# Nanobody mutants against DNA polymerase III subunit chi

The target was DNA polymerase III subunit chi from Thiopseudomonas alkaliphila.

Target sequence: MRVEFYVLPSQDNADRLRAACRLAVKAWRANWPTIIRCADEAEAETVNQLLWTFRSDCFIPHDLITENPQSPVLIASDHSLPNNQGLLISLHPTPYAEPNHFSRIIEIVNQAPNTLQQCRQNFVHYRKLQLNPQRVEL

Starting nanobody, numbered sequentially like the target: QVQLVESGGGLVRPGGSLRLSCAASGSSISNMDMGWYRQAPGKQRELVARINYKGRTNYADSVKGRFTISRDNAKNAVYLQMNSLKPEDTAVYYCNAIRVTRGRGEYWGQGTQVTVSS

Predicted complex (target, then binder):
Amino acid sequence: MRVEFYVLPSQDNADRLRAACRLAVKAWRANWPTIIRCADEAEAETVNQLLWTFRSDCFIPHDLITENPQSPVLIASDHSLPNNQGLLISLHPTPYAEPNHFSRIIEIVNQAPNTLQQCRQNFVHYRKLQLNPQRVEL
Amino acid sequence: QVQLVESGGGLVRPGGSLRLSCAASGSSISNMDMGWYRQAPGKQRELVARINYKGRTNYADSVKGRFTISRDNAKNAVYLQMNSLKPEDTAVYYCNAIRVTRGRGEYWGQGTQVTVSS
């Protein structure tokens, strides 16, 4: 299992959402089951809409987990997540309780102070679980 | 394998209407997200309209209120009703299908020409 923290240079939350969408496209094209875990239902709806529109030349299948839990790209918040051994893309402030459901976890962070504080807490959490988290500057 | 065949294109005057059809074969579209894209000469292909397997739709801003996407799973077909056509709508229109379940795949038709001209 790999745990990575993708660190964006901006403080704008919209950039985190767009990065999550770009990663989801890459994962779908590589045939990885993918879940985007958002902070709350409002953010999940925003990401759901953004995936409909953020690229003018392609589209990927995606659903809120409450609407179709079998979708190859799921958008969730505080839901119980399936063990699909795929990619978890996290925008959520805290780690998912069952990291072993996934083969890869990517936490998307930026320079906003609250997000950096959450990043430090989540990094320590994964390290205590002996998951050897890595930082990737973008 | 899934094959998609578009029809209904042609020459129409500004303000006119056309209805495009996309007939699918090889598999049912009931488990597919469907869409229409278009590409004008020298331009990038762009999304026009999407309809997911449950019937939820989304439209490009440039066509909202003028175009309507629909699906008929019993006929294994998707349609694009295009009203109030403008010269800027001139393009080749492509049908697209994406599986929403296991066995992921993406399929494209060969396109149908729409020309809006006096």

None of these binders was made or assayed; all structures and binding effects are predictions.

## R104D

Arg104, in the binder's CDR3, only grazed the target's Trp28 and Asn31. The aspartate mutant was predicted to bind more weakly than the starting design, which remained the baseline. It could not be placed reliably on the target. A long, positive side chain may suit this spot, although such faint contacts explain little.

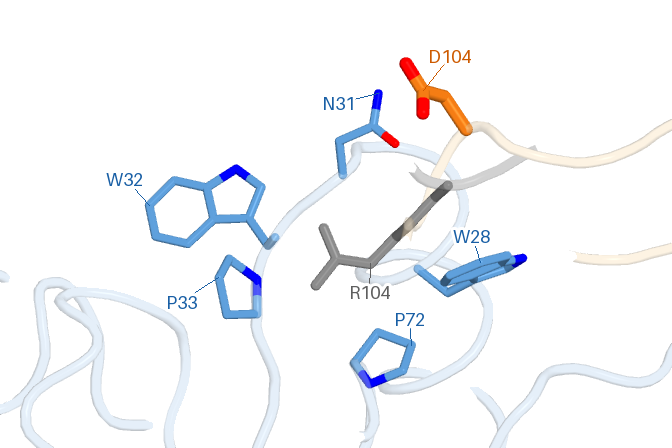
R104D near the target's Trp28 and Asn31, with the old side chain gray, the new one orange and target residues blue. Here and below, any dashes link polar atoms that lie close in one sampled model; the text goes by what most predictions agree on, which may be fewer bonds.

## R50K, K54R and G103R

In CDR2, Arg50 lay against the target's Trp52 and Phe59, and Lys54 hydrogen-bonded to the backbone of target Glu67. Gly103 in CDR3 made no lasting contact. The mutant was predicted to bind much more tightly and became the baseline.

Lys50 kept both aromatic contacts and added hydrogen bonds to the target backbone at Trp52 and Cys58. Arg54 kept the backbone bond and formed salt bridges with the target's Asp63 and Glu67, while Arg103 stayed unengaged. Elsewhere, the binder's Leu47 traded a backbone bond with target Ser56 for contact with Asp57. The new polar bonds plausibly drove the gain, but no change was tested alone.

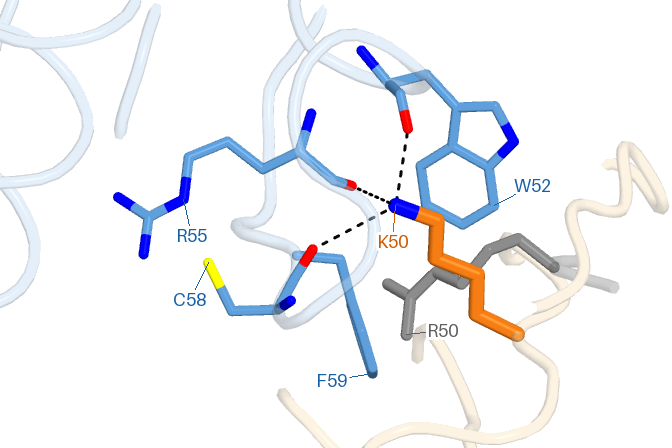
R50K with the target's Trp52, Arg55, Cys58 and Phe59.

## T57F, N58F and V100Y

In CDR2, the backbone of Thr57 bonded to target Trp52, and Asn58 rested against the same residue. Val100 in CDR3 contacted target Pro61 and made a backbone bond to Asn68. Predicted binding was far weaker, so the baseline stood. No dependable complex emerged; the added rings may have crowded the interface.

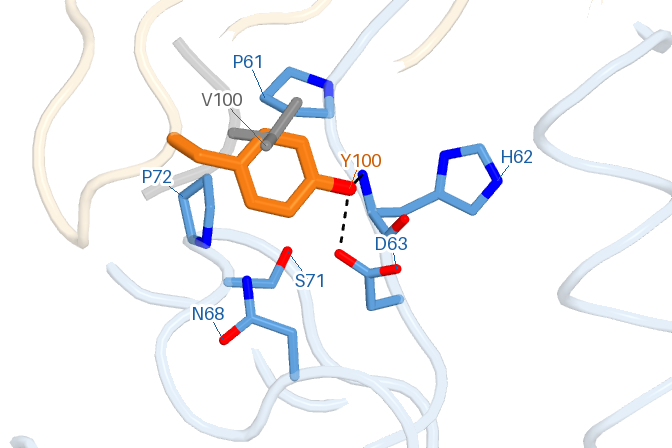
V100Y near the target's Pro61, Asn68 and Ser71.

## G105L

Gly105 in CDR3 had no persistent contact with the target. Leucine gave a predicted gain and was carried forward. It made no persistent contact either, but the binder's Val100 now reached target Ser71, and the backbone of Arg104 bonded to target Asn31. Replacing a flexible glycine may have steadied the loop.

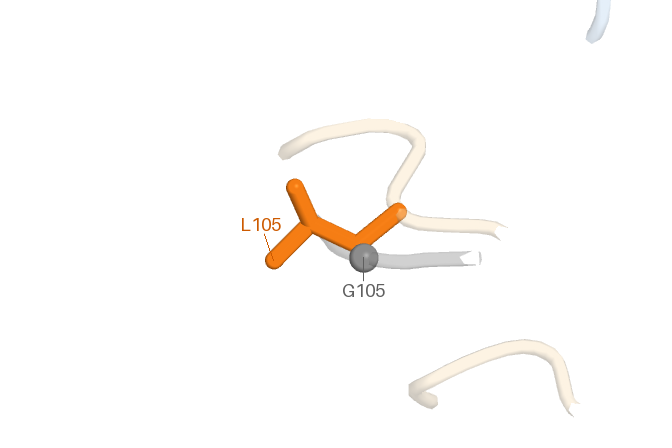
G105L, with no target residue near enough to draw.

## Y53L, T101F and R104T

Tyr53 in CDR2 hydrogen-bonded to the target's Asp63 and Asn68. In CDR3, Thr101 brushed target Gln70 and Pro72, while Arg104 lay against Trp28 and Arg29 and bonded to Arg29 and Asn31. Together the changes were computed to be strongly unfavorable and were dropped. The binding position became uncertain. Losing the tyrosine hydroxyl and the arginine's reach could have contributed, as could the added bulk at 101.

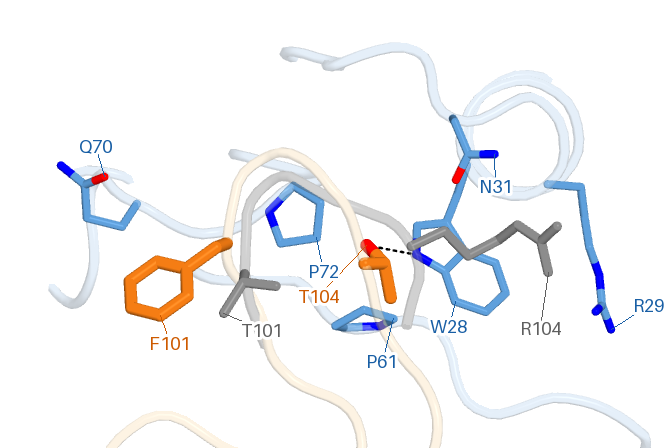
R104T and T101F near the target's Trp28, Arg29, Asn31, Gln70 and Pro72.

## R56W and N58G

Arg56 and Asn58, both in CDR2, contacted the target's Trp52. The mutant was predicted to bind more tightly and replaced the baseline. Trp56 spread across Asn48, Gln49 and Trp52 on a target helix, whereas Gly58 hardly met Trp52. The broad indole ring may have covered the helix better, and glycine may have relieved crowding, though their contributions were not separated.

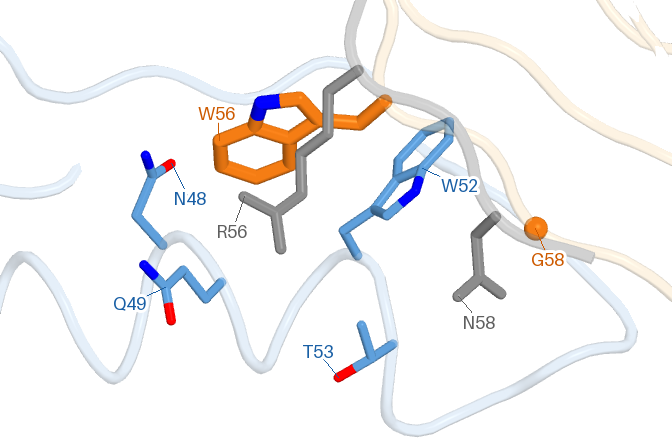
R56W and N58G beside the target's Asn48, Gln49, Trp52 and Thr53.

## D33N, Y53I and G58D

Asp33 in CDR1 contacted target Phe59. In CDR2, Tyr53 hydrogen-bonded to target Asp63, and Gly58 skimmed Trp52. The result was a large predicted loss, leaving the baseline unchanged. Asn33 still met Phe59, but Ile53 only brushed target Asn68, and Asp58 made marginal contact with Trp52 and Thr53. Isoleucine cannot donate the side-chain bond to Asp63, which may account for part of the loss.

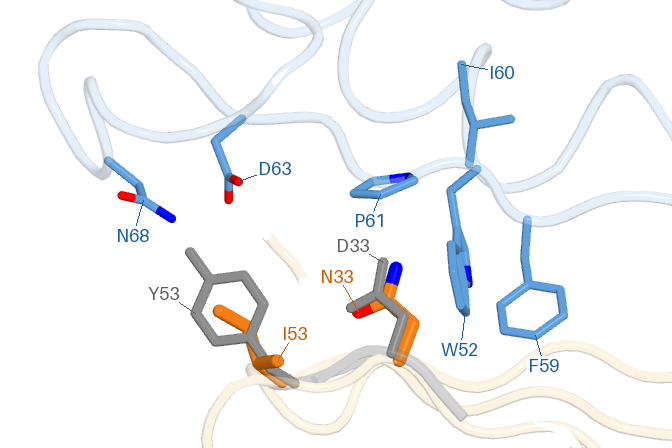
D33N and Y53I near the target's Phe59, Asp63 and Asn68.

## D33P

Here Asp33, the CDR1 residue against target Phe59, was changed alone. Predicted binding was much weaker, and aspartate was retained. Proline preserved the Phe59 contact, yet the binder's Arg54 switched from target Asp63 to Glu45, its Ile98 left Trp28, and its Arg104 lost the bond to Asn31. These scattered effects suggested that Asp33 helped position the neighboring loops.

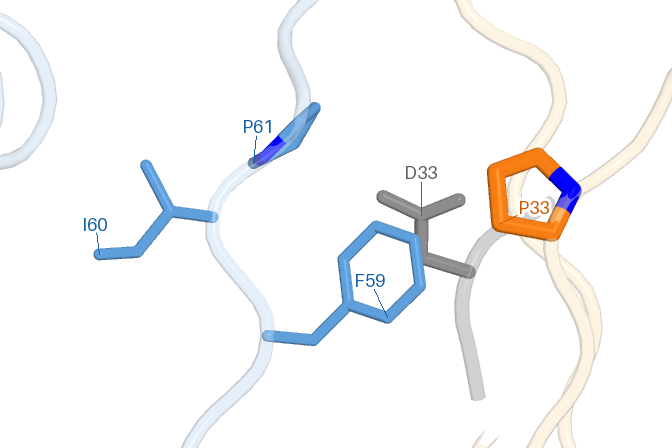
D33P beside the target's Phe59, Ile60 and Pro61.

## T101R

Thr101 in CDR3 made only glancing contact with the target's Gln70 and Pro72. Arginine was computed to be highly unfavorable and was not kept. The model gave no trustworthy arrangement, and the old contacts did not explain why. As with the earlier phenylalanine, a larger side chain may have disturbed the loop.

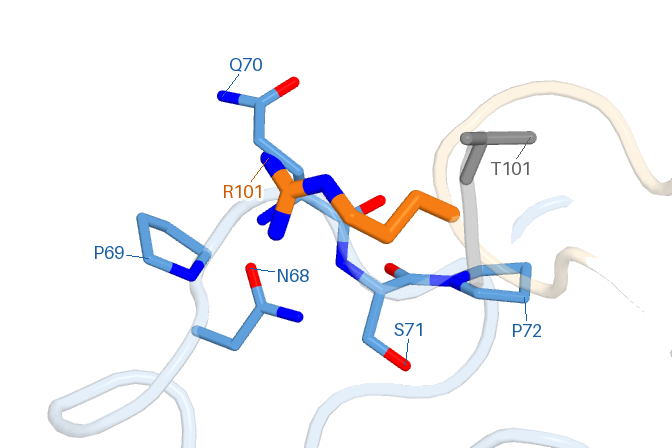
T101R laid onto the baseline pose, near the target's Gln70 and Pro72.

## R54P and I98H

Arg54 in CDR2 formed salt bridges with the target's Asp63 and Glu67, and Ile98 in CDR3 nestled against Trp28, Phe59 and Pro61. This mutant was predicted to bind far more weakly and was discarded. Its placement was unresolved. Proline removed the charge and histidine put a polar ring into a hydrophobic patch; either could have been responsible.

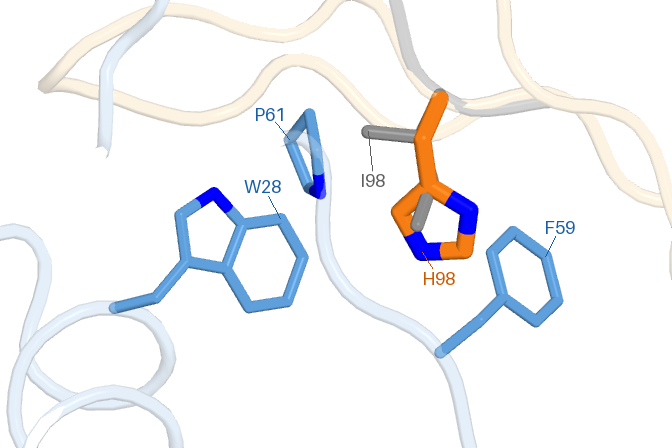
I98H laid onto the baseline pose, with the target's Trp28, Phe59 and Pro61.

## G58L

Gly58 in CDR2 sat at the fringe of target Trp52. Leucine produced a large predicted loss, so glycine stayed. Leu58 contacted target Thr53 and the binder's Arg54 gained a bond to the Glu67 backbone, but its Lys50 lost one to the backbone of target Arg55. Bulk here probably shifted CDR2, consistent with the mutants carrying phenylalanine or aspartate at this position.

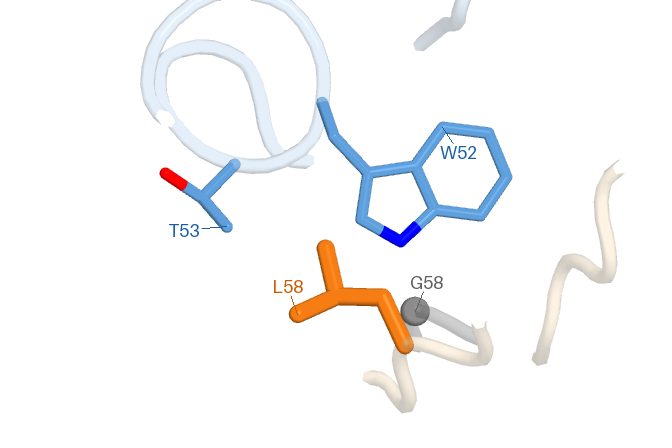
G58L beside the target's Trp52 and Thr53.

## D33L and R102D

Asp33 in CDR1 touched target Phe59, while Arg102 in CDR3 lay along target Gln70 and bonded to the backbone at Pro69 and Gln70. The pair was computed to be very unfavorable and was set aside. Leu33 added contact with target Pro61, but Asp102 disengaged. The binder's Arg54, Val100 and Arg104 also lost links to Asp63, Pro61 and Asn31, respectively. The extra hydrophobic contact apparently could not offset these losses.

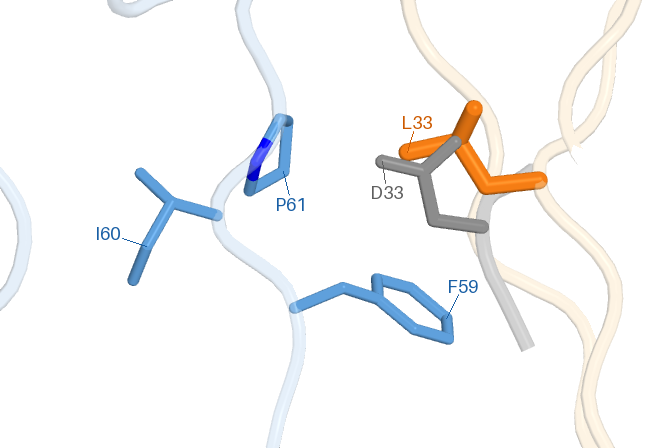
D33L beside the target's Phe59, Ile60 and Pro61.

## G35S and I98D

Gly35 in CDR1 lightly touched target Phe59, and Ile98 in CDR3 contacted Trp28, Phe59 and Pro61. Predicted binding was much weaker, and the baseline held. The nanobody adopted a different pose in which neither new residue stayed in contact. The cost of burying a charge at 98 was a plausible cause, although serine may have contributed.

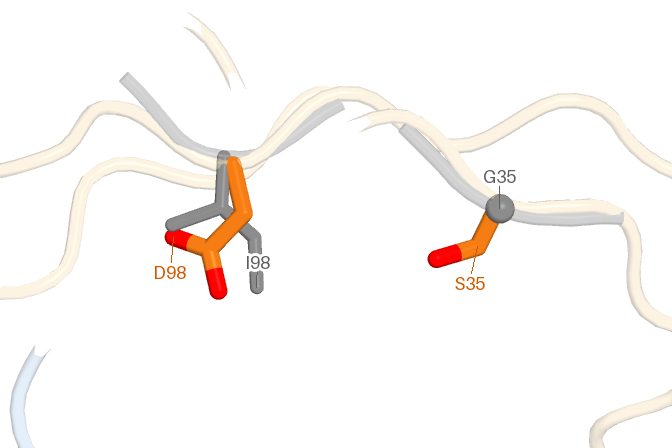
I98D and G35S, with the old binder laid onto the new pose and no target residue near enough to draw.

## T57W and V100D

Thr57 in CDR2 made a backbone bond to target Trp52, and Val100 in CDR3 rested on target Pro61 and Ser71. A large predicted loss followed, and neither change was adopted. No reliable binding mode was found. Aspartate likely suited the nonpolar proline ring poorly, and tryptophan may have been too large.

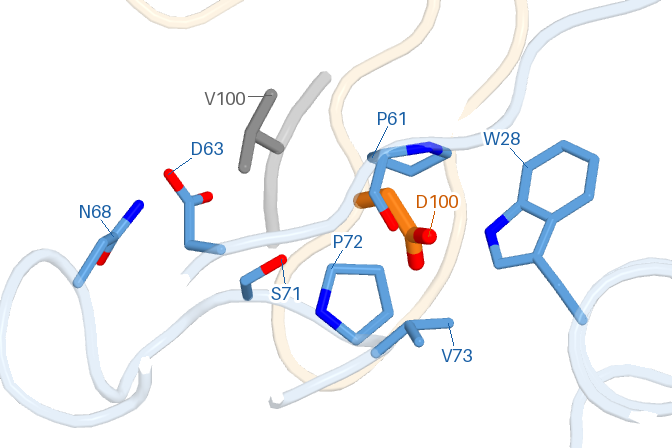
V100D laid onto the baseline pose, near the target's Pro61, Asp63 and Ser71.

## I51N and R104M

Ile51 in CDR2 scarcely reached target Trp52. Arg104 in CDR3 lay against target Trp28 and bonded to Arg29 and Asn31. The mutant was predicted to bind much more weakly and was not retained. Its orientation was uncertain. Methionine lacks arginine's charge and side-chain hydrogen-bond donors, and asparagine at 51 may have unsettled CDR2.

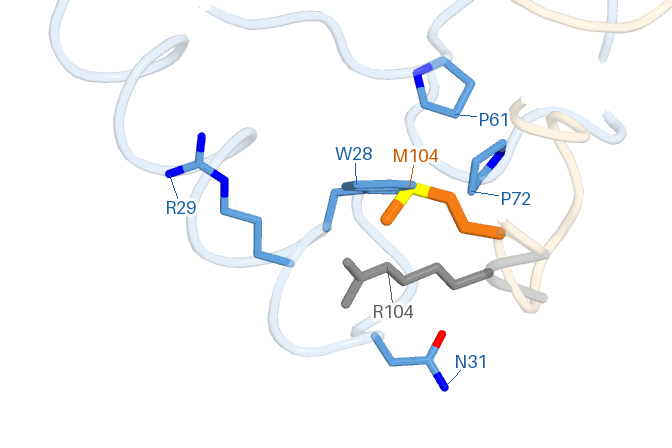
R104M laid onto the baseline pose, near the target's Trp28, Arg29 and Asn31.

## Final design and target preferences

The best design carried R50K, K54R, R56W, N58G, G103R and G105L. It was predicted to bind much more tightly than the starting nanobody, through a confidently modelled interface.

Final sequence: QVQLVESGGGLVRPGGSLRLSCAASGSSISNMDMGWYRQAPGKQRELVAKINYRGWTGYADSVKGRFTISRDNAKNAVYLQMNSLKPEDTAVYYCNAIRVTRRRLEYWGQGTQVTVSS

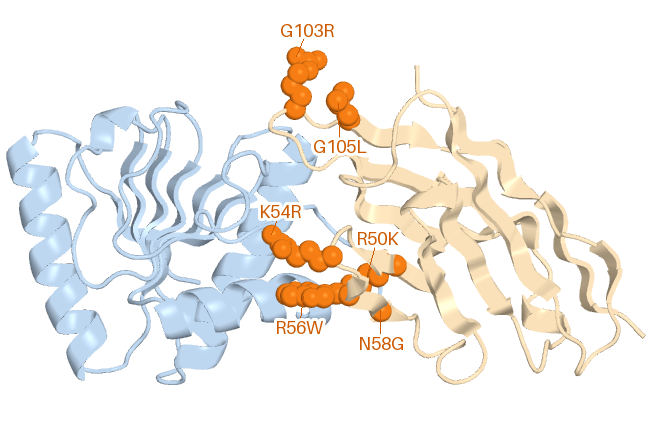
The final complex, with the target pale blue, the binder pale orange and side chains differing from the start as orange spheres.

The predictions favored nonpolar cover for the target's Trp28, Phe59 and Pro61, supplied by Ile98 and Val100 with framework Tyr37 and Leu47. In CDR2, they favored Lys50 bonding to the target backbone, a broad ring at 56 against target Trp52, and Tyr53 and positive Arg54 facing the target's acidic Asp63 and Glu67 patch. In CDR3, arginines at 102 and 104 reached exposed target backbone, and leucine was preferred to glycine at 105.

Single changes argued against proline at binder position 33, leucine at 58, arginine at 101 and aspartate at 104. Less directly, combined changes argued against polar residues at 98 and 100, large rings at 57, and removing Tyr53, Arg54 or Arg102.